Q: What chemical problem does this site pose? The target is Toxin 1, a PIN-domain protein from Planctomycetota, and the binder is a 70-residue helical miniprotein.
Target sequence: MILLDTNILLRYANTADPMFAVVDAAINALHNTGEQLSIVPQTIYEFWAVATRPVSANGLGLSVVECQTQVARIRRLCLFLNDLPTLFGEWESLVGTFQCHGRVAYDARLVAAMRTYGLTRILTFNTADFVRYPGLVVLDPASIIAPPSLGATP
Starting binder sequence: MSEKVYKIYLDALERLEKHPNRNKIDEPVYLLEKYIKNHPTLTDKQKEELLEKLVEVADKVEKRFEEEEQ

In silico complex, binder last:
Amino acid sequence: MILLDTNILLRYANTADPMFAVVDAAINALHNTGEQLSIVPQTIYEFWAVATRPVSANGLGLSVVECQTQVARIRRLCLFLNDLPTLFGEWESLVGTFQCHGRVAYDARLVAAMRTYGLTRILTFNTADFVRYPGLVVLDPASIIAPPSLGATP
Amino acid sequence: MSEKVYKIYLDALERLEKHPNRNKIDEPVYLLEKYIKNHPTLTDKQKEELLEKLVEVADKVEKRFEEEEQ
């Protein structure tokens, strides 16, 4: 099971994005291997905020109805993992352990949500944002669409 | 296998050419350059072709934006 970061959802929702070809191919490759994709409330809240922002302010310029349609599409593709009662405790532990300051605390909340479900794998274009968390497997869409390595046959 | 990946990046370059975003042109150019240069299974020829195309598309888009400013 792989968590999709918000920047994956934003590019997947925008077929005019140059990275759409890369993210679409990565999602299809993961689906064809039987991999379960997942999302959490935080990634949907962040997606909505950016998707409905004007294009002049580097948003997608979607109307509320258009954004509702995209969220419905995303929810058909992904398993929705709602926040668990243990989320705050996991977040509190992470921010203390990894000395999370400012906006990094929101990345820590995303990692906390993953920990409450025992998830270790995240797909993102912003791989540097997650390298501080040991045991996390940070996947770049470009690495997913690479052909299978020679000799990697199980 | 490398042919599938080559076509994916070619499609990304076509989207960049067709749908340029004045406010976000540098990010997709940076990502595509990084991904193509560092790709583990693209051939040197495929990398060279894609990187040449990236430069051509970036120049074309930039000229288009300059014309729109007039």

A: The site is mostly greasy but not uniformly so. Target helices offer small and medium nonpolar side chains, Pro18, Met19, Ala21, Val22 and Ile145 among them. Between these lie a positive charge at Arg11, an acid at Asp140 and exposed backbone that wants hydrogen-bonding partners. A binder must cover the grease without leaving the polar groups unanswered. The structures and the effects on binding given here are all a structural model's predictions: likely, but not verified by experiment.

In the starting design, binder helix 1 lays Ile8 and Tyr9 over the target's Val22 and Ile145, while Arg15 reaches the target's Thr15 and Phe20. Binder helix 2 brings Glu27 to the target's Arg11, Leu31 to Met19, and Tyr35 to Phe125, Asp140 and Ala142. This design is the first reference.

Q: Could you give me your verdict on arginine 15 to alanine with glutamate 27 to arginine: a help, a hindrance, or neither for binding the target?

A: A hindrance, and a large one by prediction, so the reference stays. In the reference, the binder's Arg15 side chain hydrogen-bonds to the backbone of the target's Thr15 and lies against Phe20, while Glu27 forms a salt bridge with the target's Arg11. The model finds no dependable docked arrangement for the mutant, so its new contacts cannot be read. Alanine is too short and nonpolar to replace arginine's hydrogen bond, and Arg27 would probably repel Arg11. The two effects cannot be separated.

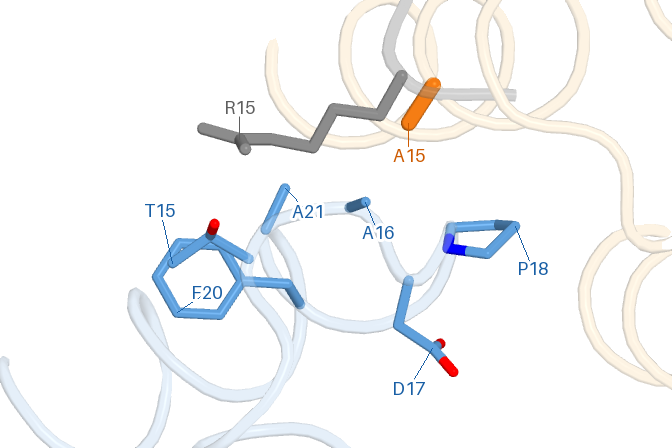
Arginine 15 to alanine on the binder, old side chain gray and new one orange, near the target's Thr15, Pro18 and Phe20 in blue. The close-ups each come from a single predicted structure, whose polar contacts are dashed; the text counts only contacts that most of the models share.

Q: Does the mutant with arginine 15 to tyrosine and histidine 19 to asparagine hold on to the target more tightly?

A: Seemingly not; its predicted grip loosens greatly, and the reference is unchanged. Arg15 has the contacts just described, and His19, in the loop after helix 1, touches the target's Ala16. Again no trustworthy pose emerges. Tyrosine is aromatic but lacks arginine's positive charge and long polar reach, which may matter here. Whether the asparagine also does harm is left open.

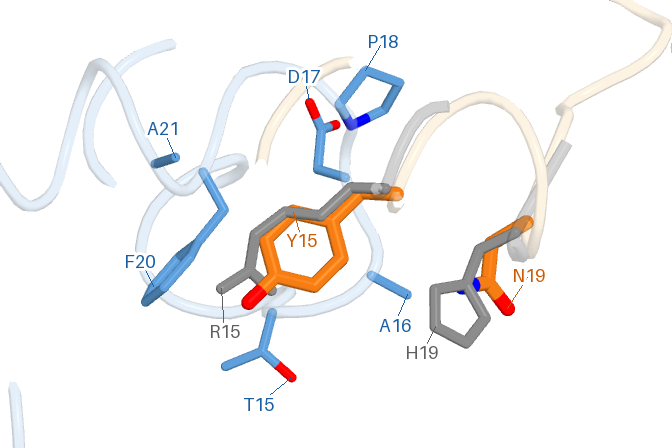
Arginine 15 to tyrosine and histidine 19 to asparagine on the binder, near the target's Thr15, Ala16 and Phe20.

Q: Does combining leucine 31 to lysine, tyrosine 35 to arginine and histidine 39 to phenylalanine strengthen the binding of the binder to the target?

A: No, binding is predicted to get much weaker, and the reference stands. Leu31 and Tyr35 sit on helix 2: the leucine covers the target's Met19, and the tyrosine covers Phe125 and Ala142 while hydrogen-bonding to Asp140. His39, in the following loop, touches Ala146. The mutant's placement is too uncertain to show what replaces these contacts. One likely problem is that Lys31 brings a positive charge towards the target's Arg11, but the trio cannot be untangled.

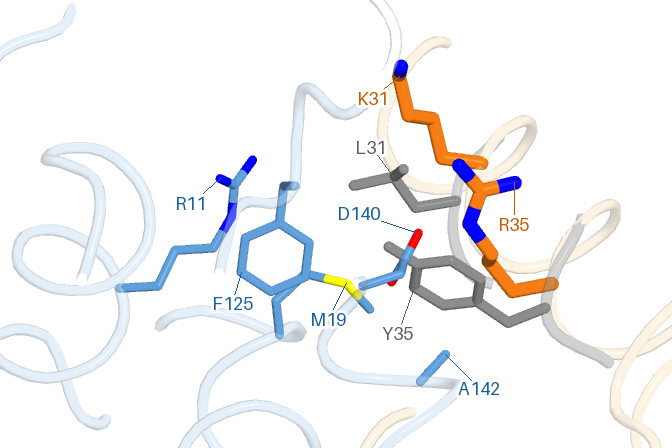
Leucine 31 to lysine and tyrosine 35 to arginine, laid onto the earlier design's pose beside the target's Arg11, Met19, Phe125 and Asp140.

Q: What is your verdict on tyrosine 35 to asparagine alone: a help, a hindrance, or neither?

A: A hindrance, again a large one in the predictions, and the reference does not move. This substitution stands alone, so the loss belongs to position 35. The binder's Tyr35 combines an aromatic face over the target's Phe125 and Ala142 with a hydrogen bond to Asp140. Asparagine is polar but small and has no ring, so it probably cannot cover the same greasy surface. The model gives no reliable pose in which to check.

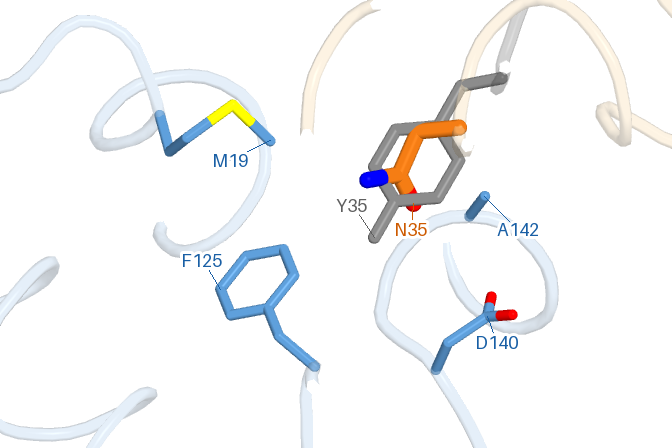
Tyrosine 35 to asparagine on the binder, near the target's Met19, Phe125, Asp140 and Ala142.

Q: Does the alanine 12 to leucine mutant hold on to the target more tightly?

A: Seemingly not; its grip is predicted to loosen greatly, and the reference is kept. Ala12 is on helix 1, only just within reach of the target's Pro18 and Ala21. Leucine adds grease, which might seem suited to such neighbors, but it also adds bulk. The likeliest reading is that the helix lies too close to the target here for a larger side chain, though without a settled pose that remains an inference.

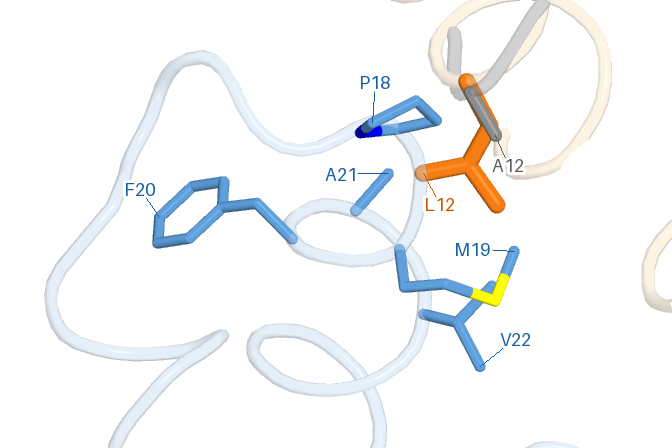
Alanine 12 to leucine, laid onto the earlier design's pose beside the target's Pro18, Ala21 and Val22.

Q: Does histidine 39 to glutamine strengthen the binding of the binder to the target?

A: Yes, it is predicted to strengthen binding, by a plain margin, and this mutant becomes the reference. His39 touches the target's Ala146 from the loop after helix 2. The Gln39 side chain instead hydrogen-bonds to the backbone of the target's Ala142, and the binder's Thr41 takes up contact with Ala146. A flexible, uncharged polar side chain seems to suit this exposed backbone.

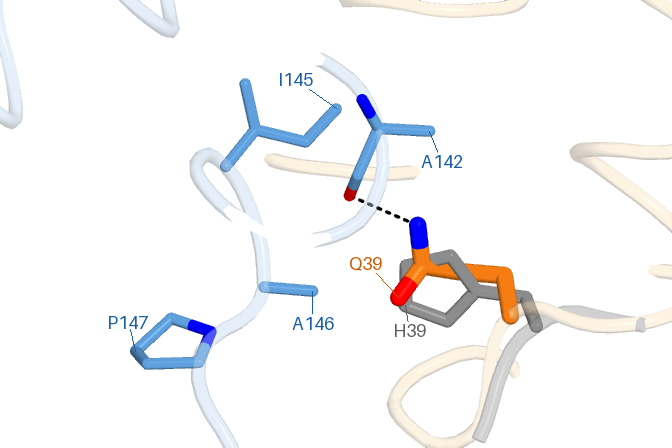
Histidine 39 to glutamine on the binder, near the target's Ala142, Ile145 and Ala146.

Q: And leucine 16 to phenylalanine: a help, a hindrance, or neither?

A: Neither, really; predicted binding is about the same, and the reference stays. Leu16, near the end of helix 1, rests on the target's Pro18, and Phe16 does likewise. Both side chains are large and nonpolar, which probably explains why the exchange matters so little.

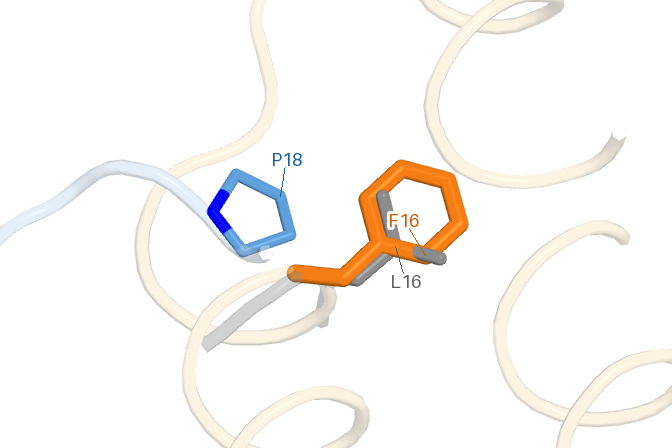
Leucine 16 to phenylalanine on the binder, against the target's Pro18.

Q: Does the mutant with aspartate 11 to glutamate, leucine 31 to glutamate and threonine 41 to glycine hold on more tightly?

A: Seemingly yes, with a plain predicted gain, and it becomes the reference. On helix 1, Glu11 keeps Asp11's contact with the target's Ala21. On helix 2, Leu31 had covered Met19; Glu31 now forms a salt bridge with the target's Arg11, taking over from the binder's Glu27, which lets go. In the loop, Gly41 loses Thr41's contact with Ala146. Nearby, Val5 gains contact with Ile145, while Ala12 and Arg15 gain contact with Pro18; Tyr9 lets go of Ile145 and Pro28 of Pro18. The opposite charges of Glu31 and Arg11 offer a plausible reason, but no single substitution can claim the gain.

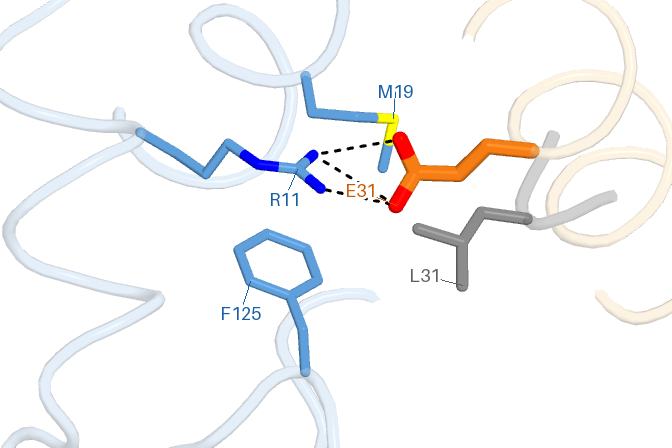
Leucine 31 to glutamate on the binder, near the target's Arg11, Met19 and Phe125.

Q: Does combining glutamate 11 to leucine, alanine 12 to valine and arginine 15 to leucine strengthen binding?

A: No, binding is predicted to become much weaker, and the reference holds. All three positions are on helix 1. Glu11 touches the target's Ala21, Ala12 touches Pro18, and Arg15 hydrogen-bonds to Thr15's backbone while lying against Pro18 and Phe20. The mutant has no well-defined pose. Leucine at 15 cannot make arginine's hydrogen bond, a probable cost, but the shares of the three changes are unknown.

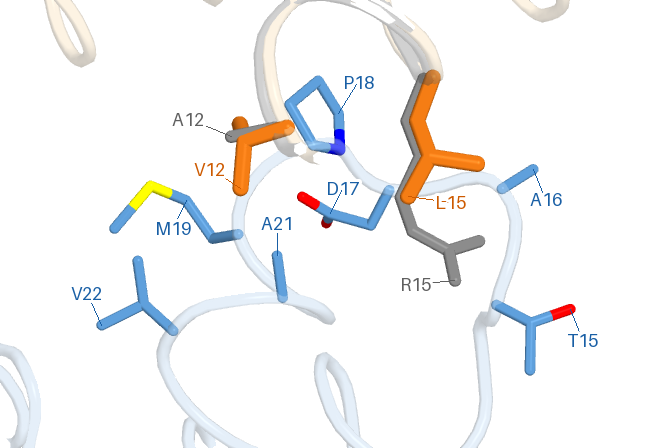
Arginine 15 to leucine and alanine 12 to valine, laid onto the earlier design's pose beside the target's Thr15, Pro18 and Ala21.

Q: What is your verdict on isoleucine 8 to valine with proline 40 to lysine: a help, a hindrance, or neither?

A: A help, plainly so in the predictions, and this mutant is the new reference. On helix 1, Val8 keeps Ile8's contacts with the target's Ala21, Val22 and Ala25 but gives up Ile145. In the loop, Pro40 had rested on Ala146, whereas Lys40 only skims Ala146 and Pro147. Contacts are lost rather than gained, so they do not explain the improvement, nor show which substitution is responsible.

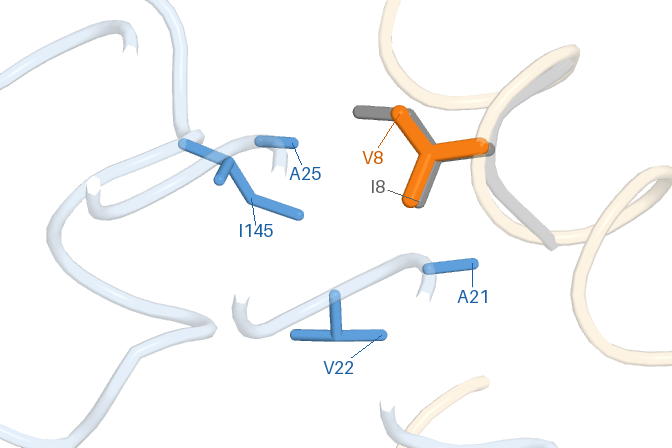
Isoleucine 8 to valine on the binder, near the target's Ala21, Val22, Ala25 and Ile145.

Q: Does the proline 28 to arginine mutant hold on to the target more tightly?

A: Seemingly not; its predicted grip stays similar, and the reference is retained. Pro28, early in helix 2, is at the fringe of the target's Pro18. Arg28 lies more firmly against that proline, yet the extra contact brings no clear benefit.

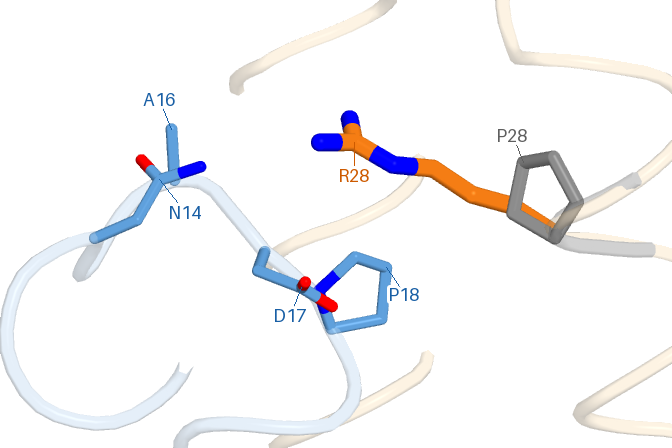
Proline 28 to arginine on the binder, near the target's Asn14, Asp17 and Pro18.

Q: Does combining valine 5 to tyrosine, valine 8 to alanine and glutamate 31 to arginine strengthen binding?

A: No, binding is predicted to get much weaker, so the reference remains. On helix 1, Val5 touches the target's Ile145 and Val8 covers Ala21, Val22 and Ala25. On helix 2, Glu31 pairs with Arg11 and touches Met19. The mutant's pose cannot be trusted. Arg31 would set like charge against Arg11, a likely penalty, but the other two substitutions may contribute.

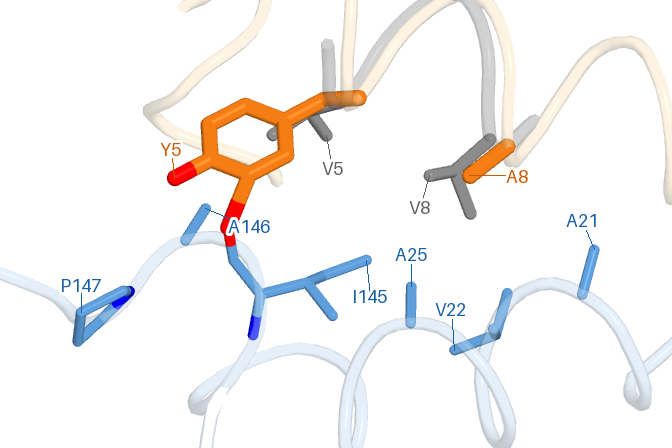
Valine 5 to tyrosine and valine 8 to alanine on the binder, near the target's Ala21, Val22 and Ile145.

Q: Lysine 53 to arginine: a help, a hindrance, or neither?

A: Neither, really; the prediction is about level, and the reference stays. Position 53 is on helix 3 and has no lasting contact with the target in either form. The substitution also preserves the positive charge, so a small effect is unsurprising.

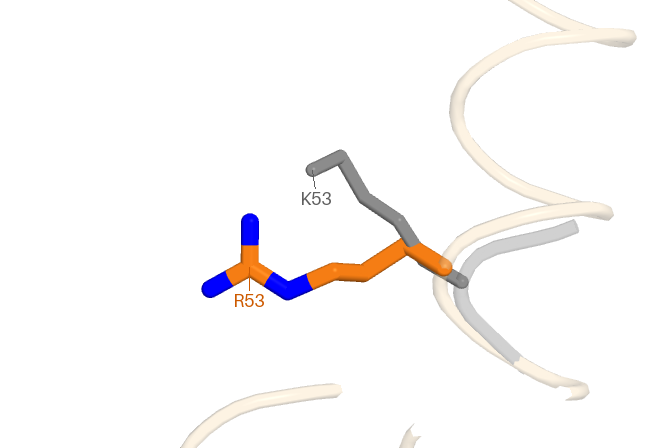
Lysine 53 to arginine on the binder's third helix, with no target residue close enough to be drawn.

Q: Does the glutamate 11 to aspartate mutant hold on more tightly?

A: Seemingly not; its predicted grip stays similar, and the reference is unchanged. Both acids touch the target's Ala21 from helix 1. They share a charge and differ only modestly in length, which probably makes them interchangeable here.

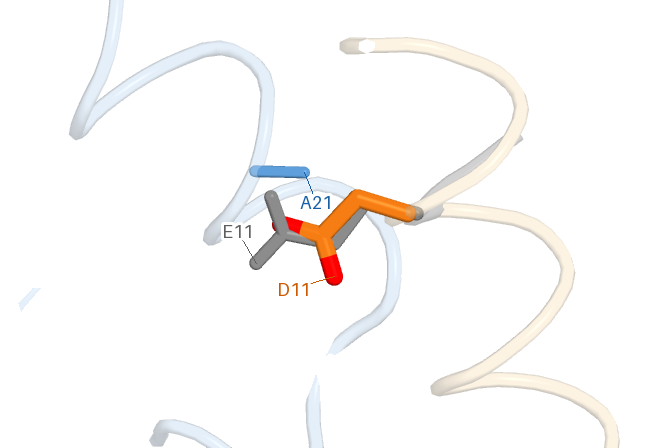
Glutamate 11 to aspartate on the binder, near the target's Ala21.

Q: Does lysine 40 to histidine strengthen binding?

A: No, binding is predicted to stay about the same, and the reference is kept. Lys40 only grazes the target's Ala146 and Pro147, while His40 settles against Pro148. Elsewhere, the binder's Met1 moves from Pro147 to Ala146, and Glu11 loses Ala21. These gains and losses may roughly cancel.

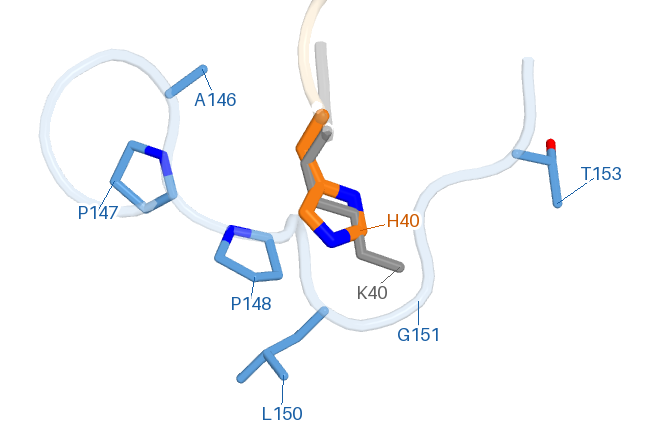
Lysine 40 to histidine on the binder, near the target's Ala146, Pro147 and Pro148.

Q: What is your verdict on valine 8 to isoleucine, histidine 19 to tyrosine and glutamate 31 to leucine together?

A: A hindrance, with plainly weaker predicted binding, so the reference stands. Ile8 regains the target's Ile145 and keeps Val8's other contacts. Tyr19 touches Pro18 where His19 touched Ala16. Leu31 still covers Met19 but loses the salt bridge with Arg11. That lost charge pairing is a reasonable suspect, though the three changes are not separated.

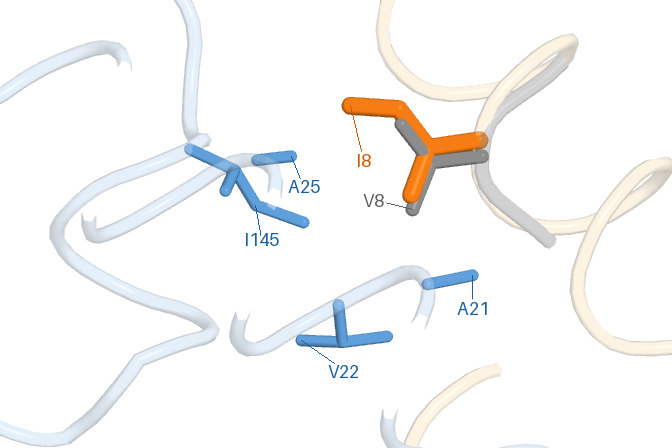
Valine 8 to isoleucine on the binder, near the target's Ala21, Val22, Ala25 and Ile145.

Q: Which design finishes as the best?

A: The mutant that brought in Val8 and Lys40, which also carries Glu11, Glu31, Gln39 and Gly41. It is predicted to bind far better than the starting design.
Final binder sequence: MSEKVYKVYLEALERLEKHPNRNKIDEPVYELEKYIKNQKGLTDKQKEELLEKLVEVADKVEKRFEEEEQ

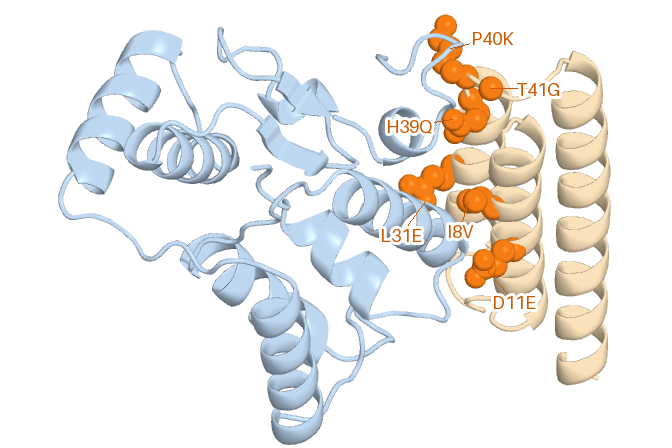
The whole final complex, target in pale blue and binder in pale orange, with side chains that differ from the start as orange spheres.

Q: What, then, does this target want from a binder?

A: The predictions favor a greasy helical face with a few well-placed polar groups. Tyr35 has the clearest support: asparagine alone is very costly there, and arginine fails in company. Position 12 favors small alanine; leucine alone is very costly, and valine fails within a trio. Position 39 favors glutamine over histidine, with its side chain answering the backbone of the target's Ala142.

Other lessons are less certain. Keeping Arg15 looks wise, since alanine, tyrosine and leucine all fail there, but always alongside other changes. An acid facing the target's Arg11 looks favorable, now from position 31, and positive charge there is best avoided; again, every test was a combination. Valine at 8 is part of the best design, but its own contribution is unproven.

Position 16 accepts either leucine or phenylalanine, and position 11 either acid. Positions 28, 40 and 53 tolerate the single changes tried, so they offer little predicted leverage. Above all, extra contact or extra grease is not a reliable gain: the predictions favor side chains whose size and charge match the target residues they face.